# Side-chain recognition in a minibinder for a ribosome hibernation-promoting factor

The target was a ribosome hibernation-promoting factor of the HPF/YfiA family, from Betaproteobacteria.

Target sequence: MMQLDIQTNGFSITEGIRHYTTQRMQFALDRNDGQIIHARVSLADINGPRGGIDKRCQINLALVGQNNIVIEDTEADLYVAIDRASGRCERTLVRRLERLRQHSHDSATIKLADEE

Starting minibinder: QDEDEDDDEIYEEYKRAMKEALAKFIKAKAQNGGSSSSEEEVDEKFVEALKKLEEKFRRKRRRQ

Computed backbone of the complex, before any changes:
């Protein structure tokens, strides 16, 4: 199981938020969990009682042998912030891993069979 | 190879269903206007829907 830590600032976490965050993050990262040392999700209500577009989700992935991935999204609804941040986090992780594979393959195998 | 392609399809279906469930949940929250009793019922239904989705897609992955 991936190490996932959920922190909240300025409000008490609910079962709905905890469950959704856990489930959404697990599915975003599960296919690549061997590259992840830990994940931290920080949730905040920036404006508090005033409302508006003020729910922040920040995701910090600590990766094996690479710089952390830090994703931040702010929305009017905390669940939406979690969903969008998690999706961006997944896409960023996949892109970094694909880039590493391409560099290794390009270096090791420059295909002389250009024609296919 | 084929296993990865099947898992990708199942994974994308799950994400779509989860987003759909989220959209319904957000709409229900807005309609309730923040009543504490109705809000708790909506949250519980959302959590149950998420749990059912997870179980359903775990079974699909195992069958493959």

All structures and binding effects described here came from prediction, not measurement.

## 1. Phe46Glu

With the starting design as the incumbent, Phe46Glu sharply lowered predicted affinity and was discarded. Phe46, on the binder's second helix, had rested against the target's Tyr20 and Tyr79, and the variant could not be placed reliably on the target. A carboxylate is costly to remove from water and was probably a poor substitute for a nonpolar ring between these tyrosines.

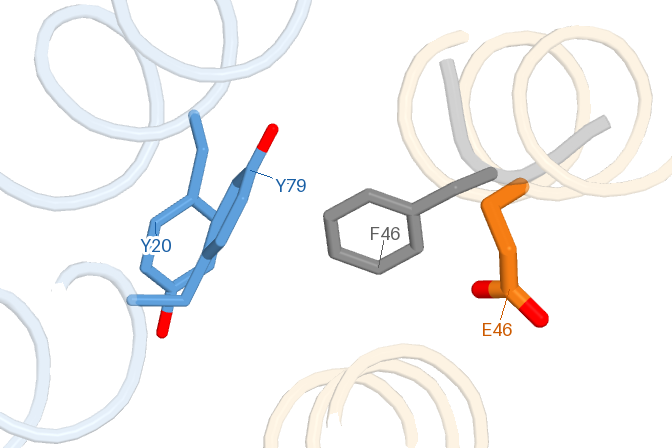
Phe46Glu is shown near target Tyr20 and Tyr79, with the variant laid onto the earlier design's pose, the old side chain in gray, the new one in orange and target residues in blue. Each close-up shows one of several predicted models, with close polar atoms joined by dashes; some don't hold up in repeat predictions, and the text doesn't count them.

## 2. Leu50Tyr

The Leu50Tyr variant was expected to bind more weakly than the incumbent and was not kept. One turn along from Phe46, the binder's Leu50 had lain against target His19 and Tyr20 while its backbone hydrogen-bonded to target Gln23. The variant's binding mode was uncertain, but a long, rigid phenol may have fitted badly in a space that suited leucine.

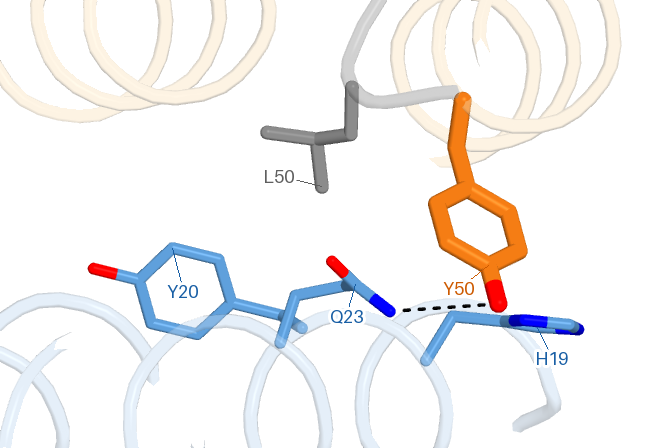
Leu50Tyr is shown with target His19, Tyr20 and Gln23.

## 3. Arg61Asn

Engineered into the incumbent, Arg61Asn left predicted binding about the same and was not adopted. Near the end of the second helix, Arg61 had formed a salt bridge with target Asp30, whereas the short, neutral asparagine found no lasting partner. The hydrogen bond from binder Tyr11 to the target's Phe27 backbone also lapsed, as did the salt bridge from binder Lys15 to target Glu90. The Arg61 ion pair apparently contributed little, as is common where water competes for the charges.

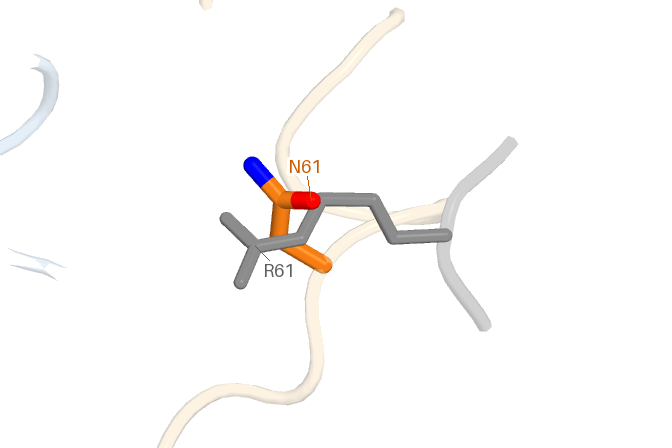
Arg61Asn is shown with the old binder laid onto the new pose and no target residue close enough to draw.

## 4. Phe46Leu/Val47Ile

With Phe46Leu/Val47Ile included, the binder was predicted to underperform the incumbent, which stayed in place. Binder Phe46 had contacted target Tyr20 and Tyr79, and its neighbor Val47 had touched target His19. The variant yielded no dependable model of the complex. Both mutations kept a hydrophobic side chain, suggesting that shape mattered here too, although their effects could not be separated.

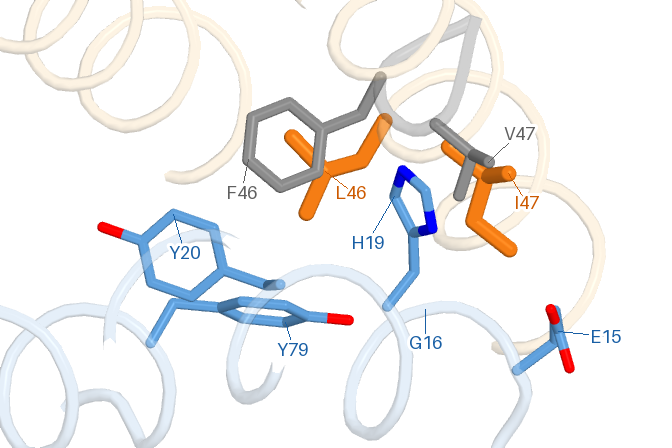
Phe46Leu/Val47Ile is shown with target Glu15, Gly16, His19, Tyr20 and Tyr79.

## 5. Lys19Tyr/Leu50Gly

Relative to the incumbent, Lys19Tyr/Leu50Gly greatly reduced predicted affinity and was rejected. On the binder's first helix, Lys19 had leaned against target Asp83 and paired with its charge, which tyrosine could not do. Glycine removed the Leu50 side chain that had covered target His19 and Tyr20, and it also tends to destabilize helices. Either change could have been responsible, and no trustworthy pose emerged.

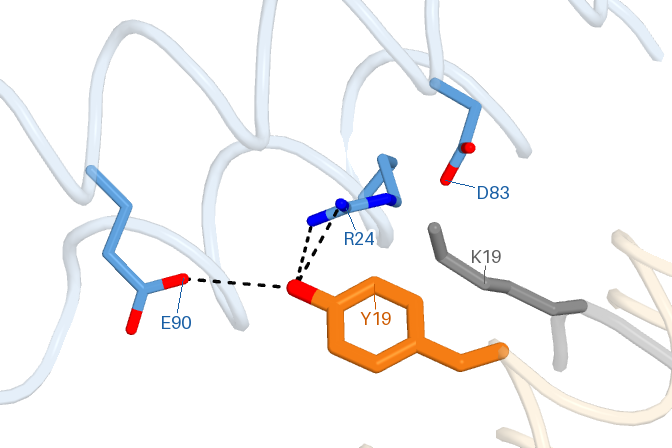
Lys19Tyr is shown with target Arg24, Asp83 and Glu90.

## 6. Asp8Glu/Tyr11Arg

For the Asp8Glu/Tyr11Arg variant, the prediction was stronger binding than the incumbent's, and both mutations were carried forward. Early in the first helix, Glu8 preserved the salt bridge that Asp8 had made with target Arg31. Binder Tyr11 had lain against target Phe27 and Glu90, hydrogen-bonding to the backbone of the former and to the latter as well. Arg11 still met Phe27 and now formed salt bridges with target Asp30 and Glu90, while lying against the like-charged Arg31.

Those ion pairs plausibly outweighed the repulsion and the losses elsewhere: binder Lys15 released target Glu90, and binder Met18 left target Tyr20 and Arg24. Because the mutations arrived together, neither could be given the credit alone.

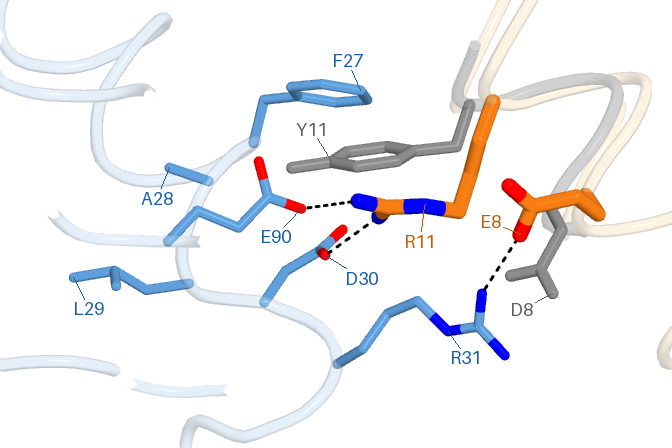
Asp8Glu/Tyr11Arg is shown with target Phe27, Ala28, Leu29, Asp30, Arg31 and Glu90.

## 7. Phe25Ile

Introduced into the new incumbent, Phe25Ile roughly preserved predicted binding and was not retained. The first-helix phenylalanine had touched target Tyr79, but the smaller isoleucine made no consistent contact. Binder Lys29 also lost its salt bridge to target Asp77, while Arg11 gained a hydrogen bond to the target's Phe27 backbone. This aromatic contact with Tyr79 therefore seemed dispensable.

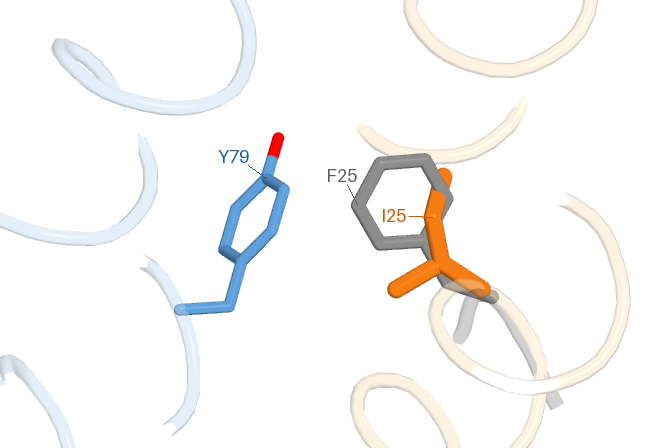
Phe25Ile is shown with target Tyr79.

## 8. Met18Lys/Leu53Met

Carrying Met18Lys/Leu53Met, the binder was expected to fall short of the incumbent, and the pair was dropped. Met18, midway along the first helix, had nestled against target Gln23 and Phe27. Lysine gave up that packing and brought a positive charge near target Arg24. On the second helix, Leu53 had only grazed Gln23, and methionine did not engage the target. Binder Leu50 also lost its hold on Gln23. Trading nonpolar contact for repulsion at position 18 was the likelier cause, though it was not tested alone.

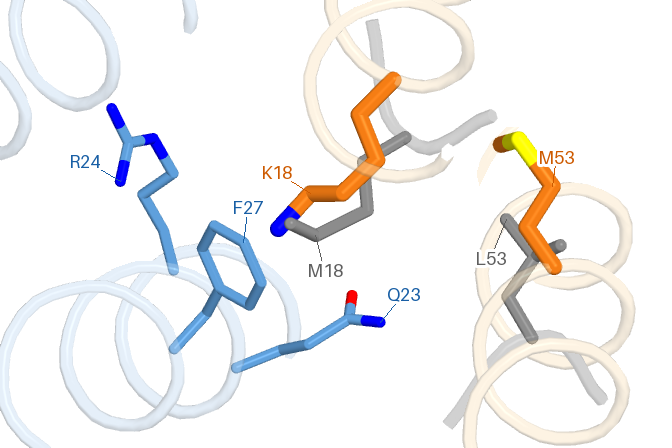
Met18Lys/Leu53Met is shown with target Gln23, Arg24 and Phe27.

## 9. Glu8Tyr/Lys29Ser

Against the incumbent as baseline, Glu8Tyr/Lys29Ser lowered predicted affinity and was set aside. The mutations removed salt bridges at opposite ends of the first helix, from Glu8 to target Arg31 and from Lys29 to target Asp77. Neither neutral replacement found a stable contact, and binder Leu22 slipped off target Asp83. The Lys29 bridge had lapsed without a net penalty in variant 7, which pointed tentatively to position 8 or to the combined loss.

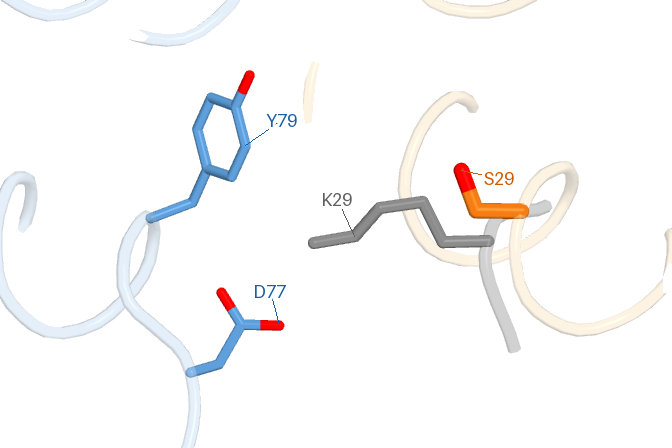
Lys29Ser is shown with target Asp77 and Tyr79.

## 10. Leu53Phe

The Leu53Phe variant was modelled as a weaker binder than the incumbent and went no further. Leucine had only brushed target Gln23, and the larger ring gained no persistent contact. Around it, binder Met18 moved from Gln23 to target Tyr20, Leu22 left Tyr20, and Leu50 lost its backbone hydrogen bond to Gln23, although Glu54 formed a new bond there. Both replacements tried at position 53 thus accompanied disturbed contacts around Gln23, perhaps because this leucine helped position its neighbors.

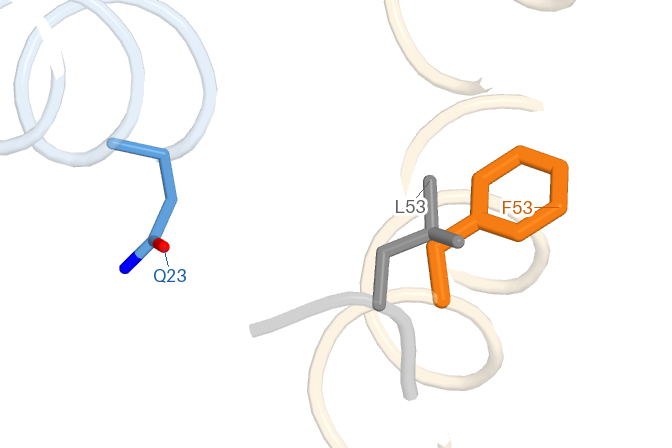
Leu53Phe is shown with target Gln23.

## 11. Glu5Met

Engineered into the incumbent, Glu5Met tightened predicted binding and was carried forward. Neither side chain at this position, near the binder's N-terminus, made lasting contact with the target. Binder Arg11 gained a hydrogen bond to the target's Phe27 backbone, but that bond had also appeared in variants that did not improve, so the contacts did not explain the result. Removing a charge from this very acidic stretch may have steadied the first helix.

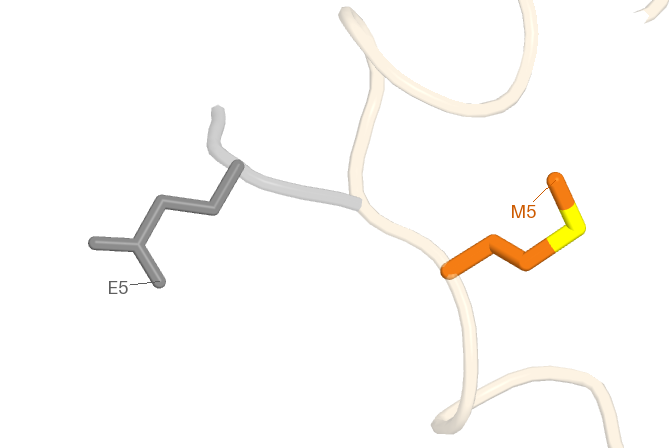
Glu5Met is shown with the old binder laid onto the new pose and no target residue close enough to draw.

## 12. Arg11Asp/Leu50Glu

With Arg11Asp/Leu50Glu present, the binder was predicted to trail the incumbent by a wide margin, and neither mutation was kept. Aspartate reversed the charge of the binder residue that had paired with target Asp30 and Glu90. Glutamate put a carboxylate where Leu50 had fitted against target His19, Tyr20 and Gln23. No reliable complex was obtained, so charge repulsion and lost nonpolar packing both remained plausible explanations.

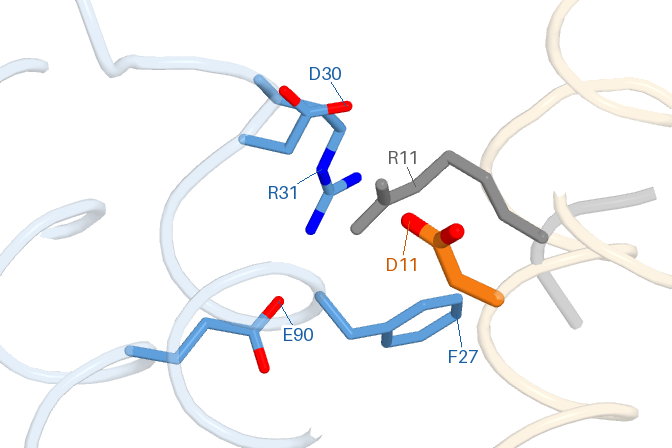
Arg11Asp is shown with target Phe27, Asp30, Arg31 and Glu90.

## 13. Tyr14Phe

Compared with the incumbent, Tyr14Phe decreased predicted affinity and was rejected. On the first helix, Tyr14 had lain against target Gln23 and Phe27 and hydrogen-bonded to Gln23. Phenylalanine, lacking only the hydroxyl, kept just the Phe27 contact. Binder Met18 and Leu50 also disengaged from Gln23, and new contacts from binder Glu54 to target His19 and Gln23 did not compensate. The hydroxyl may have held the glutamine where several binder residues could meet it.

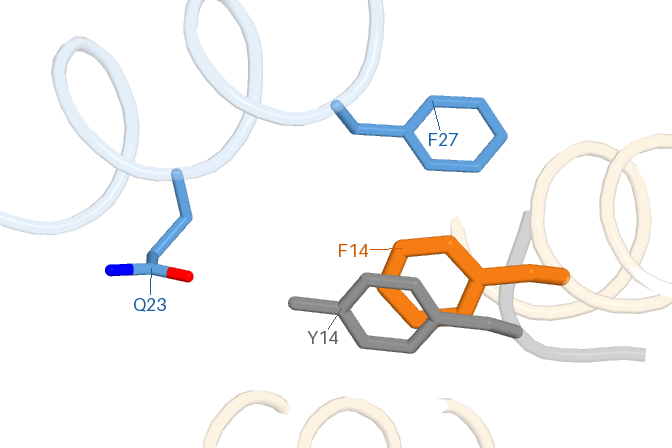
Tyr14Phe is shown with target Gln23 and Phe27.

## 14. Arg11Lys

For the Arg11Lys variant, binding was expected to be much weaker than the incumbent's, so arginine stayed. Lysine still touched target Phe27 and paired with Asp30, but it lost the Glu90 salt bridge, the Arg31 contact and the hydrogen bond to the Phe27 backbone. Binder Lys15 picked up target Glu90, and binder Lys51 paired with target Glu15, while the packing of Tyr14 and Met18 loosened.

Positive charge alone was evidently insufficient. Arginine's broad guanidinium group can serve several partners at once, and even the original tyrosine had reached both the Phe27 backbone and Glu90.

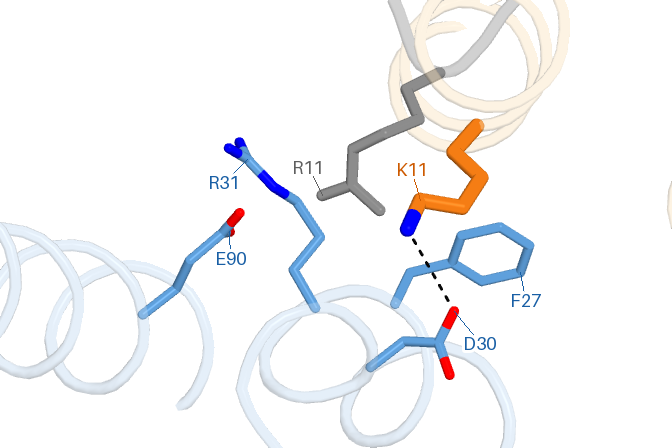
Arg11Lys is shown with target Phe27, Asp30, Arg31 and Glu90.

## 15. Val42Ala

Built into the incumbent, Val42Ala left predicted binding essentially unchanged and was not adopted. Neither valine nor alanine engaged the target from this position early in the second helix. The adjacent Asp43 acquired a hydrogen bond to the backbone of target Gly16, but with no apparent net benefit.

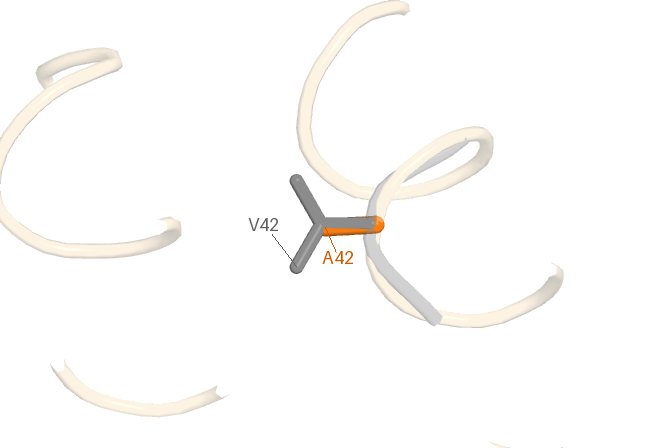
Val42Ala is shown with no target residue close enough to draw.

## 16. Asp43Glu

With Asp43Glu included, the binder was predicted to outbind the incumbent, and this variant took its place. In the incumbent, Asp43 had made no consistent contact with the target. Glutamate hydrogen-bonded to target Thr14 and to the Gly16 backbone, and it also rested against Gly16. The extra methylene probably let the carboxylate reach comfortably to the start of a target helix, where exposed backbone amides welcome a negative charge.

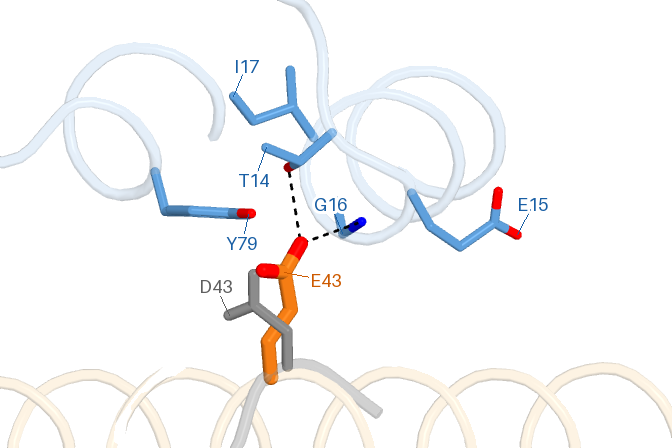
Asp43Glu is shown with target Thr14, Glu15, Gly16, Ile17 and Tyr79.

## 17. Leu22Ala/Arg58Leu

Taking the incumbent as baseline, Leu22Ala/Arg58Leu cut predicted affinity steeply and was discarded. Leu22, on the first helix, had contacted target Tyr79 and Asp83, whereas alanine touched Tyr20 and Tyr79 with far less nonpolar surface. On the second helix, Arg58 had only skimmed target Gln26, and leucine found no partner. Binder Lys15 and Met18 gained contact with target Arg24, but the salt bridge from Lys29 to target Asp77 broke. An underfilled space at position 22 was a reasonable inference, although Arg58Leu could have contributed.

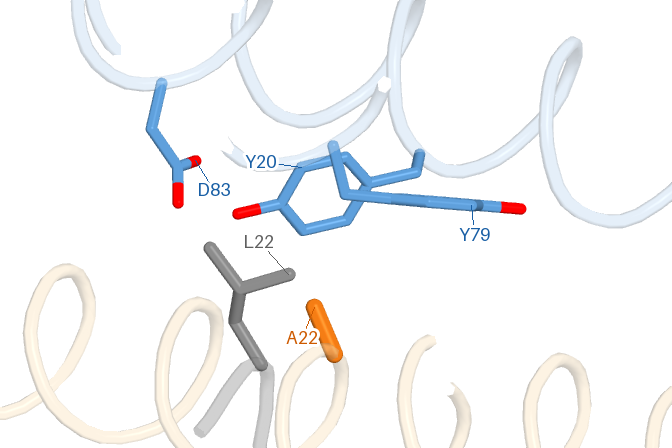
Leu22Ala is shown with target Tyr20, Tyr79 and Asp83.

## 18. Glu54Leu

The Glu54Leu variant was expected to bind on a par with the incumbent and was not retained. Both side chains lay against target Gln23 from the second helix, although binder Leu50 lost its packing on that residue in the variant. Position 54 seemed to supply mainly aliphatic contact, with little need for a charge.

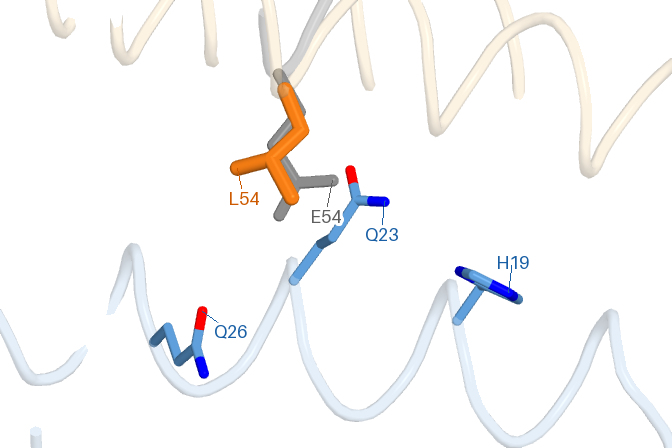
Glu54Leu is shown with target His19, Gln23 and Gln26.

## 19. Phe46Leu

Introduced alone into the incumbent, Phe46Leu loosened predicted binding and was not kept. Phenylalanine had spanned target Tyr20 and Tyr79, whereas leucine reached only Tyr79, and binder Glu43 lost its hydrogen bond to the target's Gly16 backbone. Together with variants 1 and 4, this suggested that the site needed the breadth of the ring as well as its nonpolar character.

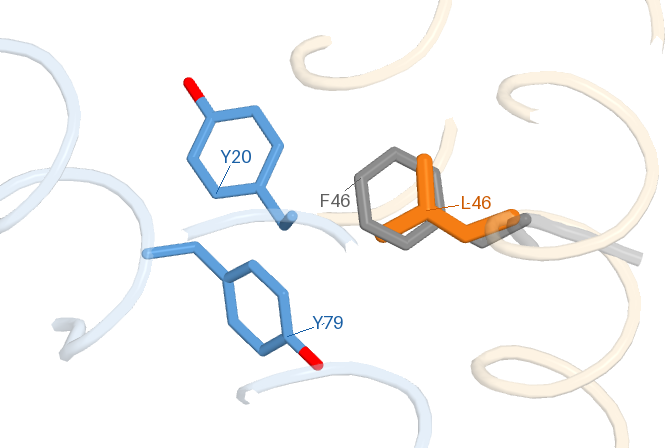
Phe46Leu is shown with target Tyr20 and Tyr79.

## What the target asked of a binder

The best design was variant 16, which combined Glu5Met/Asp8Glu/Tyr11Arg/Asp43Glu. Its interface was modelled with confidence, and it was predicted to bind far better than the starting design.

Final minibinder: QDEDMDDEEIREEYKRAMKEALAKFIKAKAQNGGSSSSEEEVEEKFVEALKKLEEKFRRKRRRQ

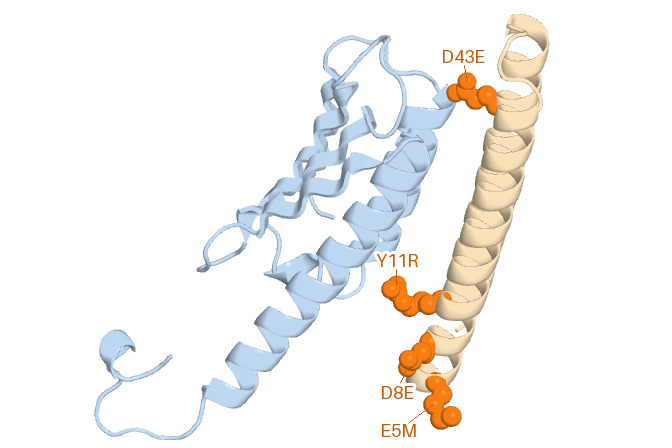
The whole final complex is shown with the target in pale blue, the binder in pale orange and the side chains that differ from the start as orange spheres.

The predictions favored a closely fitted nonpolar center over the target's His19, Tyr20, Gln23, Phe27 and Tyr79. Binder position 46 preferred phenylalanine, spanning both tyrosines, and position 50 preferred leucine. Met18 and Leu22 also appeared worth keeping, though they were changed only in paired mutations.

Around that center, the predictions favored polar groups with particular reach and geometry. These were the binder's Tyr14 hydroxyl for target Gln23, arginine at position 11 for target Phe27 and Glu90, and glutamate at position 43 for target Thr14 and Gly16. Methionine was favored over glutamate at position 5 despite making no steady contact. The case for Glu8 was less certain, since its salt bridge did not persist in the final model. Binder positions 25, 42, 54 and 61 tolerated the replacements tried.

The predictions argued against putting charge into the nonpolar center, shrinking its side chains, or placing aromatic rings at binder positions 50 and 53. They also disfavored the seemingly conservative Arg11Lys, Tyr14Phe and Phe46Leu, each of which kept the general character of a side chain but lost part of its fit to the target.